Q: The target is a phosphopantetheine--protein transferase from Cyanophyceae.

Target sequence: MSLDTKLASDEIKGLGIDLAYIPWMTKLVEGYDRETLKLLFTAKEIDCCQSSSYPHRDFTVCFATKEAVAKAFGTGITEDIEWNQIEAHLTQDKLTICLHGRANVLAKRATIYLWKARWWHWDEHVLVHALAI

Starting minibinder: RRRRRRIRISFSVRTEEAFERSFEEVLENGQKPRPASAPGEGELSFRIRATGSEAEEILRRLEAVAERRPELPPLSEEALRALARELAAILQ

Predicted structure:
């Protein structure tokens, strides 16, 4: 076990996991325009996903990431957080998380200073986990 | 001697209807993300406590379950409960 892995294991504040089905996200993304999708996704997420080789898979990863992050907060997450305050950055095989506004404030209150995420894709499914550290 | 911290691991799965309802609520009302622990109709969730090393093992096992079920249909209530039982066996 590397030193970084050992430190992350000892300092983990929460772990959220989401399993999502790409065809459901496909139906949603194809059914709504950009301004409507911005209620759920940031402009950067939409632009990155739409320019991807697998747009609907990548939208599914972004959505699952938001769910995983919300779960990682445990019972401390409140109604003041909006979906687009949890932003996923997916570049090839690397997934990173950026919190904005109120979500960032609440993370700091919960002593969460770092987010690590990983994702996995098989067939029509995506699994994402988010570690709060 | 310090004990290792236990963290809360939260996991949930949804039926198609629950997924669609969540999004429709966002569109109509600007709903915020739900707290991870609040299961709704058509959603099953699990919450466990684990050390960081236990969490890594749990993730590895969950990935293995997901990989061997490559043709998950649209999840009916029965399928959701069956999947939940498989995952619960791993997470306990």
């Amino acid at each position: 076990m590397s030193l970084d892995t050992k430190l992350a294991s000892d300092e983990i504040k929460g772990l959220g996991i989401d399993l999502a089905y790409i065809p459901w996200m496909t139906k949603l993304v194809e059914g709504y325009d950009r301004e409507t999708l911005k209620l759920l996704f940031t402009a950067k997420e939409i632009d990155c996903c739409q320019s991807s080789s697998y747009p609907h898979r990548d939208f599914t990863v972004c959505f699952a990431t938001k769910e995983a992050v919300a779960k990682a907060f445990g019972t401390g997450i409140t109604e003041d957080i909006e979906w687009n305050q949890i932003e996923a950055h997916l570049t090839q095989d690397k997934l990173t998380i950026c919190l904005h506004g109120r979500a960032n404030v609440l993370a700091k209150r919960a002593t969460i200073y770092l987010w690590k995420a990983r994702w996995w894709h098989w067939d029509e499914h995506v699994l994402v986990h988010a570690l709060a550290i | 001697r310090r004990r290792r911290r236990r963290i809360r691991i939260s996991f949930s799965v949804r039926t198609e209807e629950a997924f669609e309802r969540s999004f429709e609520e966002v569109l109509e009302n600007g709903q915020k993300p739900r707290p991870a622990s609040a299961p709704g109709e058509g959603e099953l969730s699990f919450r466990i406590r684990a050390t960081g090393s236990e969490a890594e093992e749990i993730l590895r096992r969950l990935e293995a379950v997901a990989e061997r079920r490559p043709e998950l249909p649209p999840l009916s209530e029965e399928a959701l409960r069956a999947l939940a039982r498989e995952l619960a066996a791993i997470l306990q």

A: All structures and outcomes here are computed predictions, not measurements.

Q: The first mutant has T15V and L72F. These binder loop residues graze the target's W24 and rest on its H125, respectively. What happens?

A: It is predicted to bind far worse. With no reliable pose, contacts cannot explain why. The starting design remains the template.

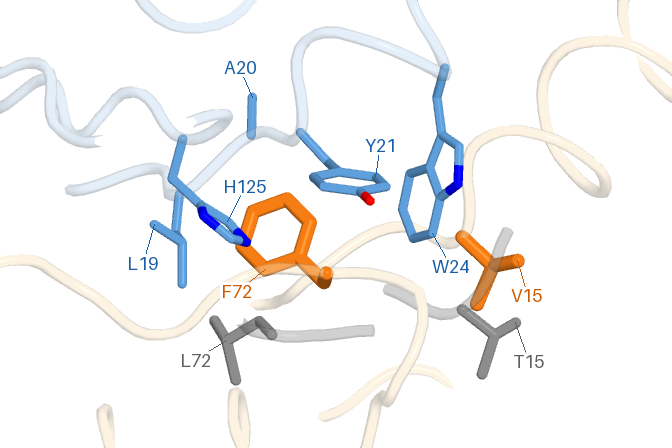
T15V and L72F, laid onto the starting pose near the target's W24 and H125, with old side chains gray, new ones orange and target residues blue. Only one of the repeated predictions is pictured each time, with dashes for its possible hydrogen bonds; the discussion ignores those that don't recur across predictions.

Q: What about I9F, E20L and R69M? I9 lies against the target's L15, E20 forms a salt bridge with its K27, and R69 brushes its W122.

A: The mutant comes out behind in the prediction, with an uncertain pose. Leucine cannot keep the salt bridge, which may contribute.

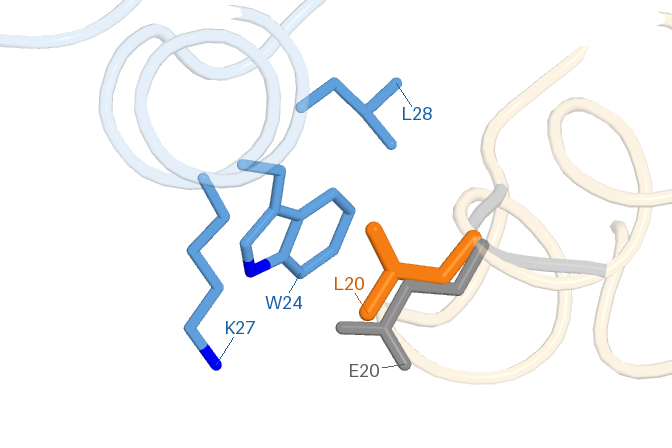
E20L near the target's W24, K27 and L28.

Q: Next are S12P and P33L. S12 hydrogen-bonds to the target's K71, and P33 sits on its W83.

A: The pair is expected to hurt, and no dependable pose emerges. Proline lacks serine's hydroxyl and backbone NH, so it may disturb the binder's first strand.

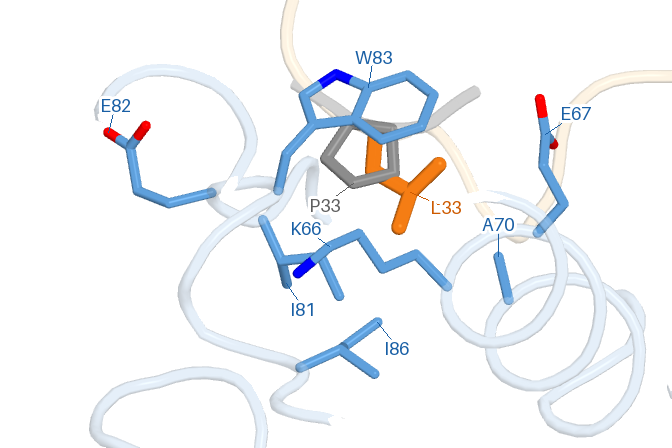
P33L near the target's I81, E82 and W83.

Q: And R14E with T15S? R14 forms a salt bridge with the target's E67, while T15 skims its W24.

A: Predicted binding is much weaker. The pose is unresolved, but an acid facing another acid would plausibly be repelled.

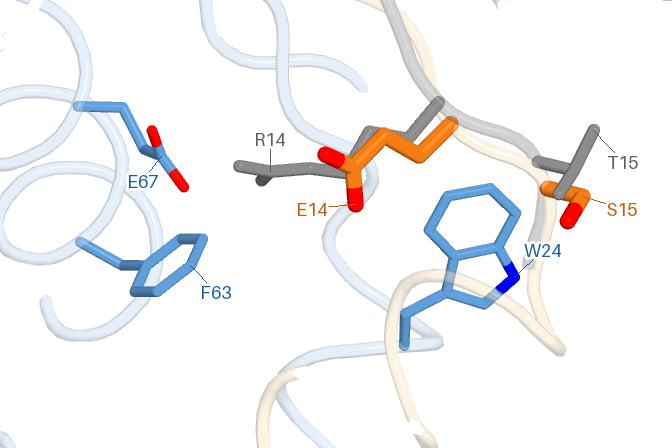
R14E and T15S near the target's W24, F63 and E67.

Q: How do F11W, A66G and P74E fare? On the target, F11 contacts I17 and L19, A66 meets W120 and W122, and P74 grazes Y21 and W24.

A: The modelled interface deteriorates, leaving no trustworthy pose. Tryptophan might crowd the strand, or glycine loosen the second helix.

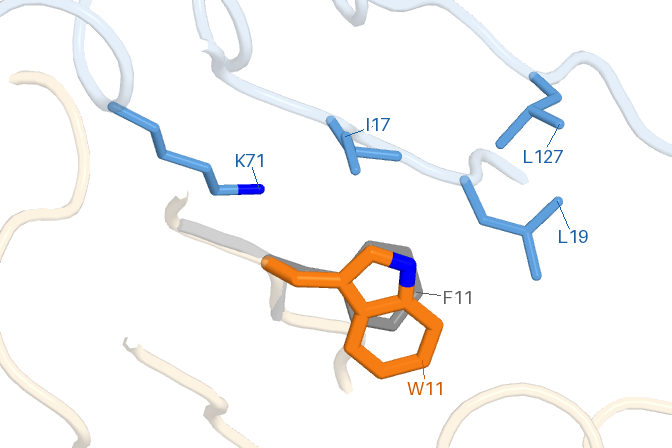
F11W near the target's I17, L19 and K71.

Q: E67F and P70K alter the binder's second helix. Its E67 lightly touches the target's W120, and P70 the target's W122 and D123.

A: This mutant is predicted to bind worse. Its placement is too uncertain to suggest a cause, and the template stays unchanged.

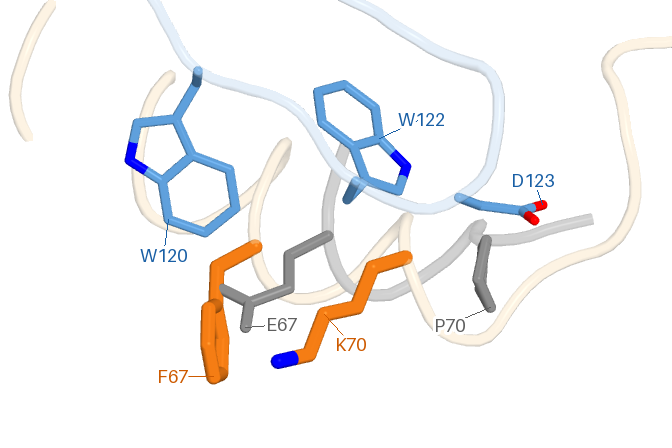
E67F and P70K near the target's W120, W122 and D123.

Q: What about P33M and L62I, where P33 rests on the target's W83 and L62 on its I17?

A: The modelled interface improves, making this the template. M33 reaches the target's K66, A70, I81, E82, W83 and I86, and forms a backbone hydrogen bond with I81. The binder's Q31 gains one with W83, while I62 keeps the old contact. Methionine's reach and a freed backbone NH probably help, though neither substitution is tested alone.

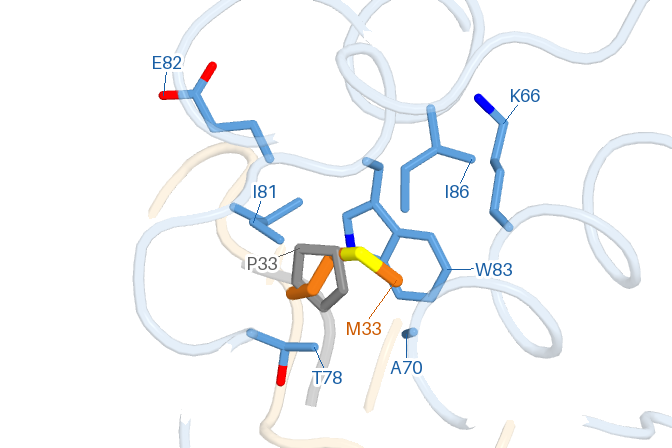
P33M among the target's K66, A70, I81, W83 and I86.

Q: Now S22M, A66S and P70A. S22 has no steady partner, A66 contacts the target's W120 and W122, and P70 lies on that W122.

A: Together they are predicted to strengthen binding, and all carry forward. M22 nestles against the target's F63 and W83. S66 keeps W120 and hydrogen-bonds to the target's H129, and the binder's A70 touches both W120 and W122. Covering aromatic surface and adding a polar bond could each contribute.

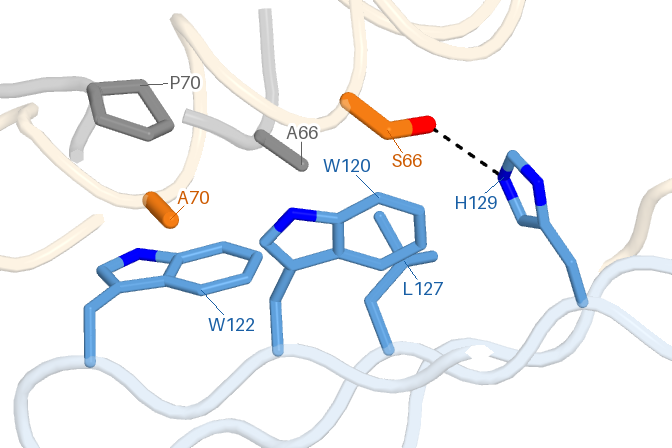
A66S and P70A near the target's W120, W122 and H129.

Q: R69L and L72E replace residues that only brush the target's W122. What is the result?

A: The mutant comes out ahead in the prediction and becomes the template. L69 settles on W122, E72 has no steady partner, and the binder's L75 gains the target's H125. Leucine likely suits the ring, and glutamate may tolerate solvent exposure.

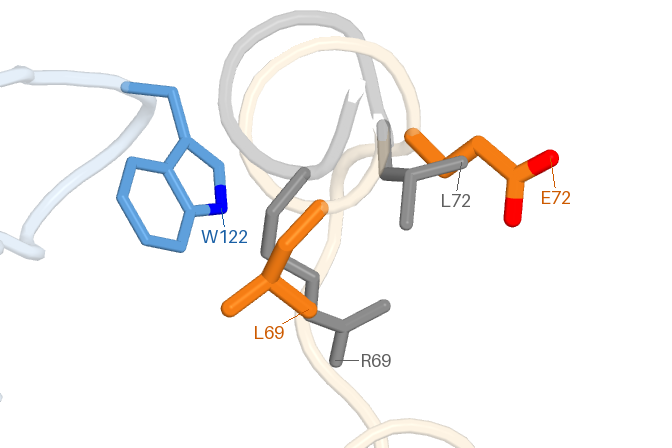
R69L and L72E near the target's W122.

Q: What of S10A, P39Y and L75I? S10 pairs with the target's L15 and I17 backbone and touches its K71. P39 has no steady contact, and L75 meets the target's L19 and H125.

A: Predicted binding is about the same, so the template stands. A10 keeps the pairing, which needs no hydroxyl. Neither Y39 nor I75 holds a contact, suggesting that L75's contacts are dispensable.

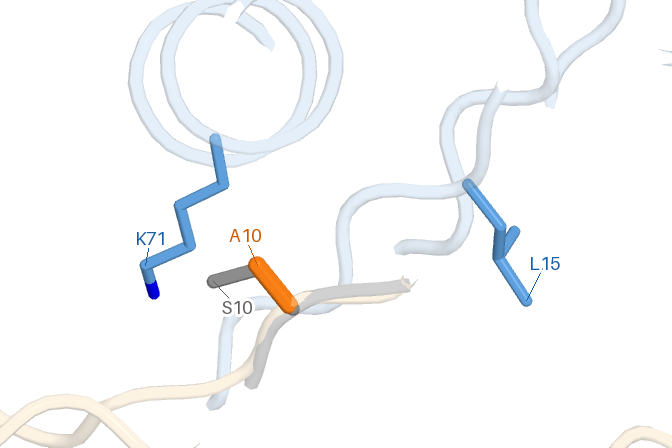
S10A near the target's L15 and K71.

Q: Next come V13A, Q31G and K32R. V13 touches the target's L19. Q31 contacts its L39 and hydrogen-bonds to its E82 and W83, while K32 skims its D80 through W83.

A: The prediction shows little change, and none is kept. A13 retains L19, G31 keeps only the backbone bond to W83, and R32 forms a salt bridge with D80 and a hydrogen bond to W83. Gains may offset losses.

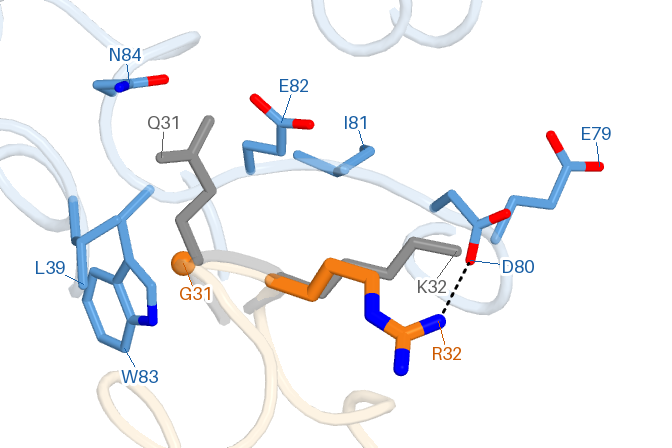
Q31G and K32R near the target's L39, D80, E82 and W83.

Q: And R14Y with L75I? R14 has its salt bridge to the target's E67, and L75 lies against the target's L19 and H125.

A: These are predicted to weaken binding. Y14 contacts the target's F63 and hydrogen-bonds to its E67, while I75 loses its partners. Since L75I appeared in a neutral mutant, the missing positive charge is the likelier cause.

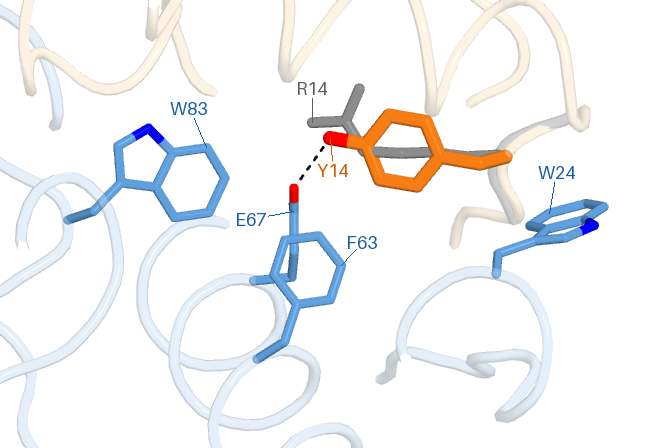
R14Y near the target's F63 and E67.

Q: What about just S10A and L75I, at the strand pairing and the contact with the target's L19 and H125?

A: The modelled interface is no better or worse, and the template stays. Again A10 preserves the pairing and I75 loses contact, so P39Y apparently mattered little earlier.

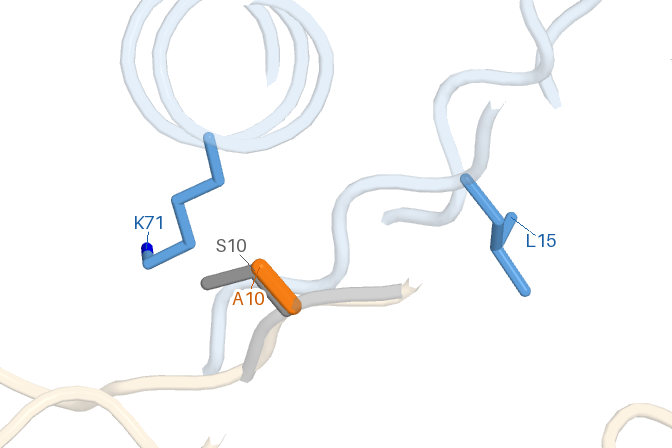
S10A beside the target's L15 and K71.

Q: How about K32T, P35D and E67L? K32 grazes the target's D80 through W83, and P35 its T78. The binder's E67 now forms a salt bridge with the target's R118, and touches and hydrogen-bonds to its W120.

A: The mutant falls far behind in the prediction. L67 still touches W120 but loses both polar bonds. T32 meets the target's E79 and D80, and D35 has no steady partner. The lost bonds may matter, as may added negative charge near that acidic loop.

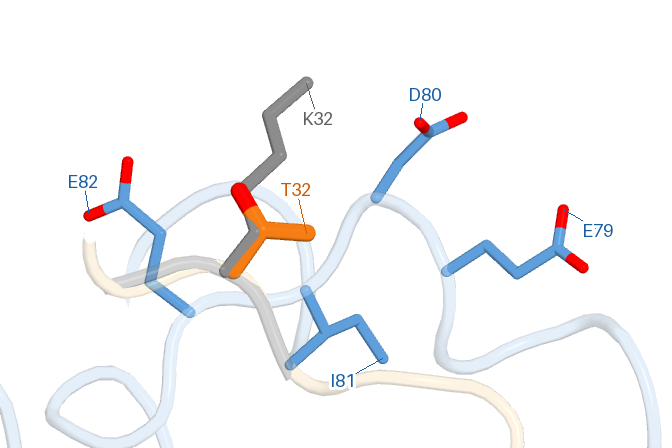
K32T near the target's E79, D80 and E82.

Q: A18G and S45E change the binder's first helix and second strand, where neither residue steadily touches the target. What follows?

A: They are expected to hurt greatly. G18 has no steady contact and E45 merely brushes the target's T75, so contacts explain little. Perhaps the binder's own fold suffers.

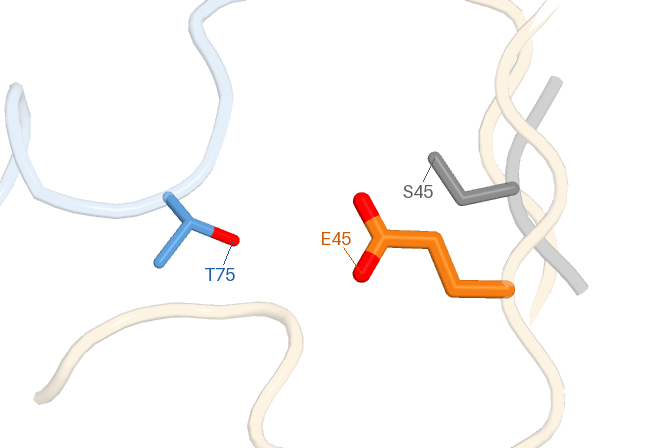
S45E near the target's T75.

Q: And F11H with E63M? F11 rests on the target's I17, and E63 forms a salt bridge with its R118.

A: Much weaker binding is predicted. H11 still touches I17 and hydrogen-bonds to its backbone, while M63 lies against the target's R118 and W120. A polar ring in a hydrophobic spot, the lost salt bridge, or both could be responsible.

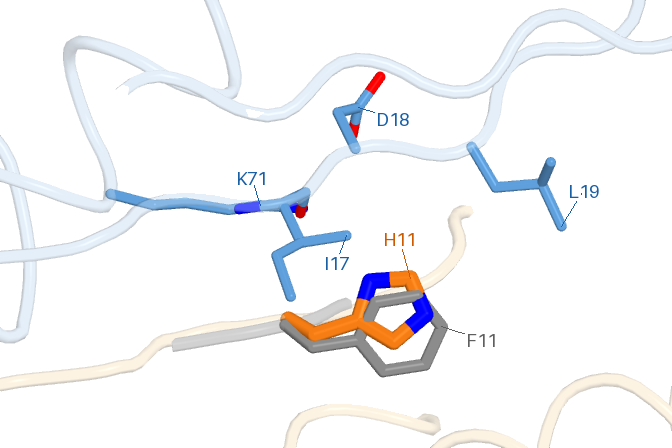
F11H near the target's I17, L19 and K71.

Q: Which design is best overall?

A: The template carrying S22M, P33M, L62I, A66S, R69L, P70A and L72E. It is predicted to bind far better than the starting design, with a confidently modelled interface.

Final sequence: RRRRRRIRISFSVRTEEAFERMFEEVLENGQKMRPASAPGEGELSFRIRATGSEAEEILRRIEAVSERLAEEPPLSEEALRALARELAAILQ

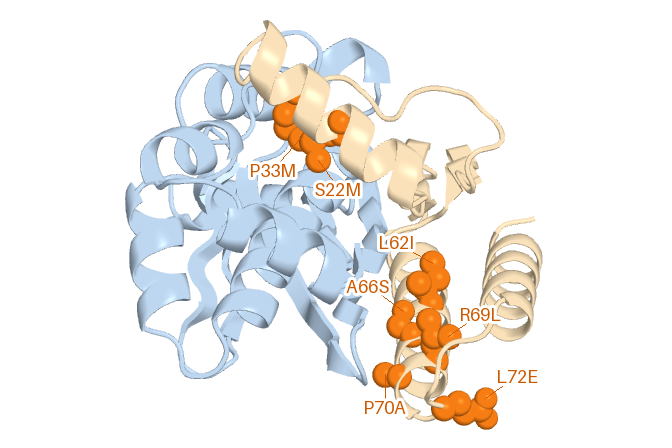
The final complex, with the target pale blue, the binder pale orange and side chains that differ from the start as orange spheres.

Q: What does this target want from a binder?

A: The predictions favor a strand, binder residues 8 to 12, paired with the target's K13 to I17 backbone and presenting hydrophobic I9 and F11. The first helix's F19, M22, F23 and V26 cover a hydrophobic patch including the target's W24, L28, L40, F63 and W83. Binder residues 31 and 33 bond to the backbone of the target's W83 and I81, with methionine at 33 adding packing.

On the second helix, the predictions favor small side chains at 66 and 70 and leucine at 69, against the target's W120 and W122. They also favor complementary charges: arginine at binder position 14 for the target's E67, and glutamates at 63 and 67 for its R118.

Because substitutions came in groups, the cautions are inferences: avoid removing those charges, putting proline in the pairing strand or glycine in the helices, or replacing F11 with a bulkier or more polar ring.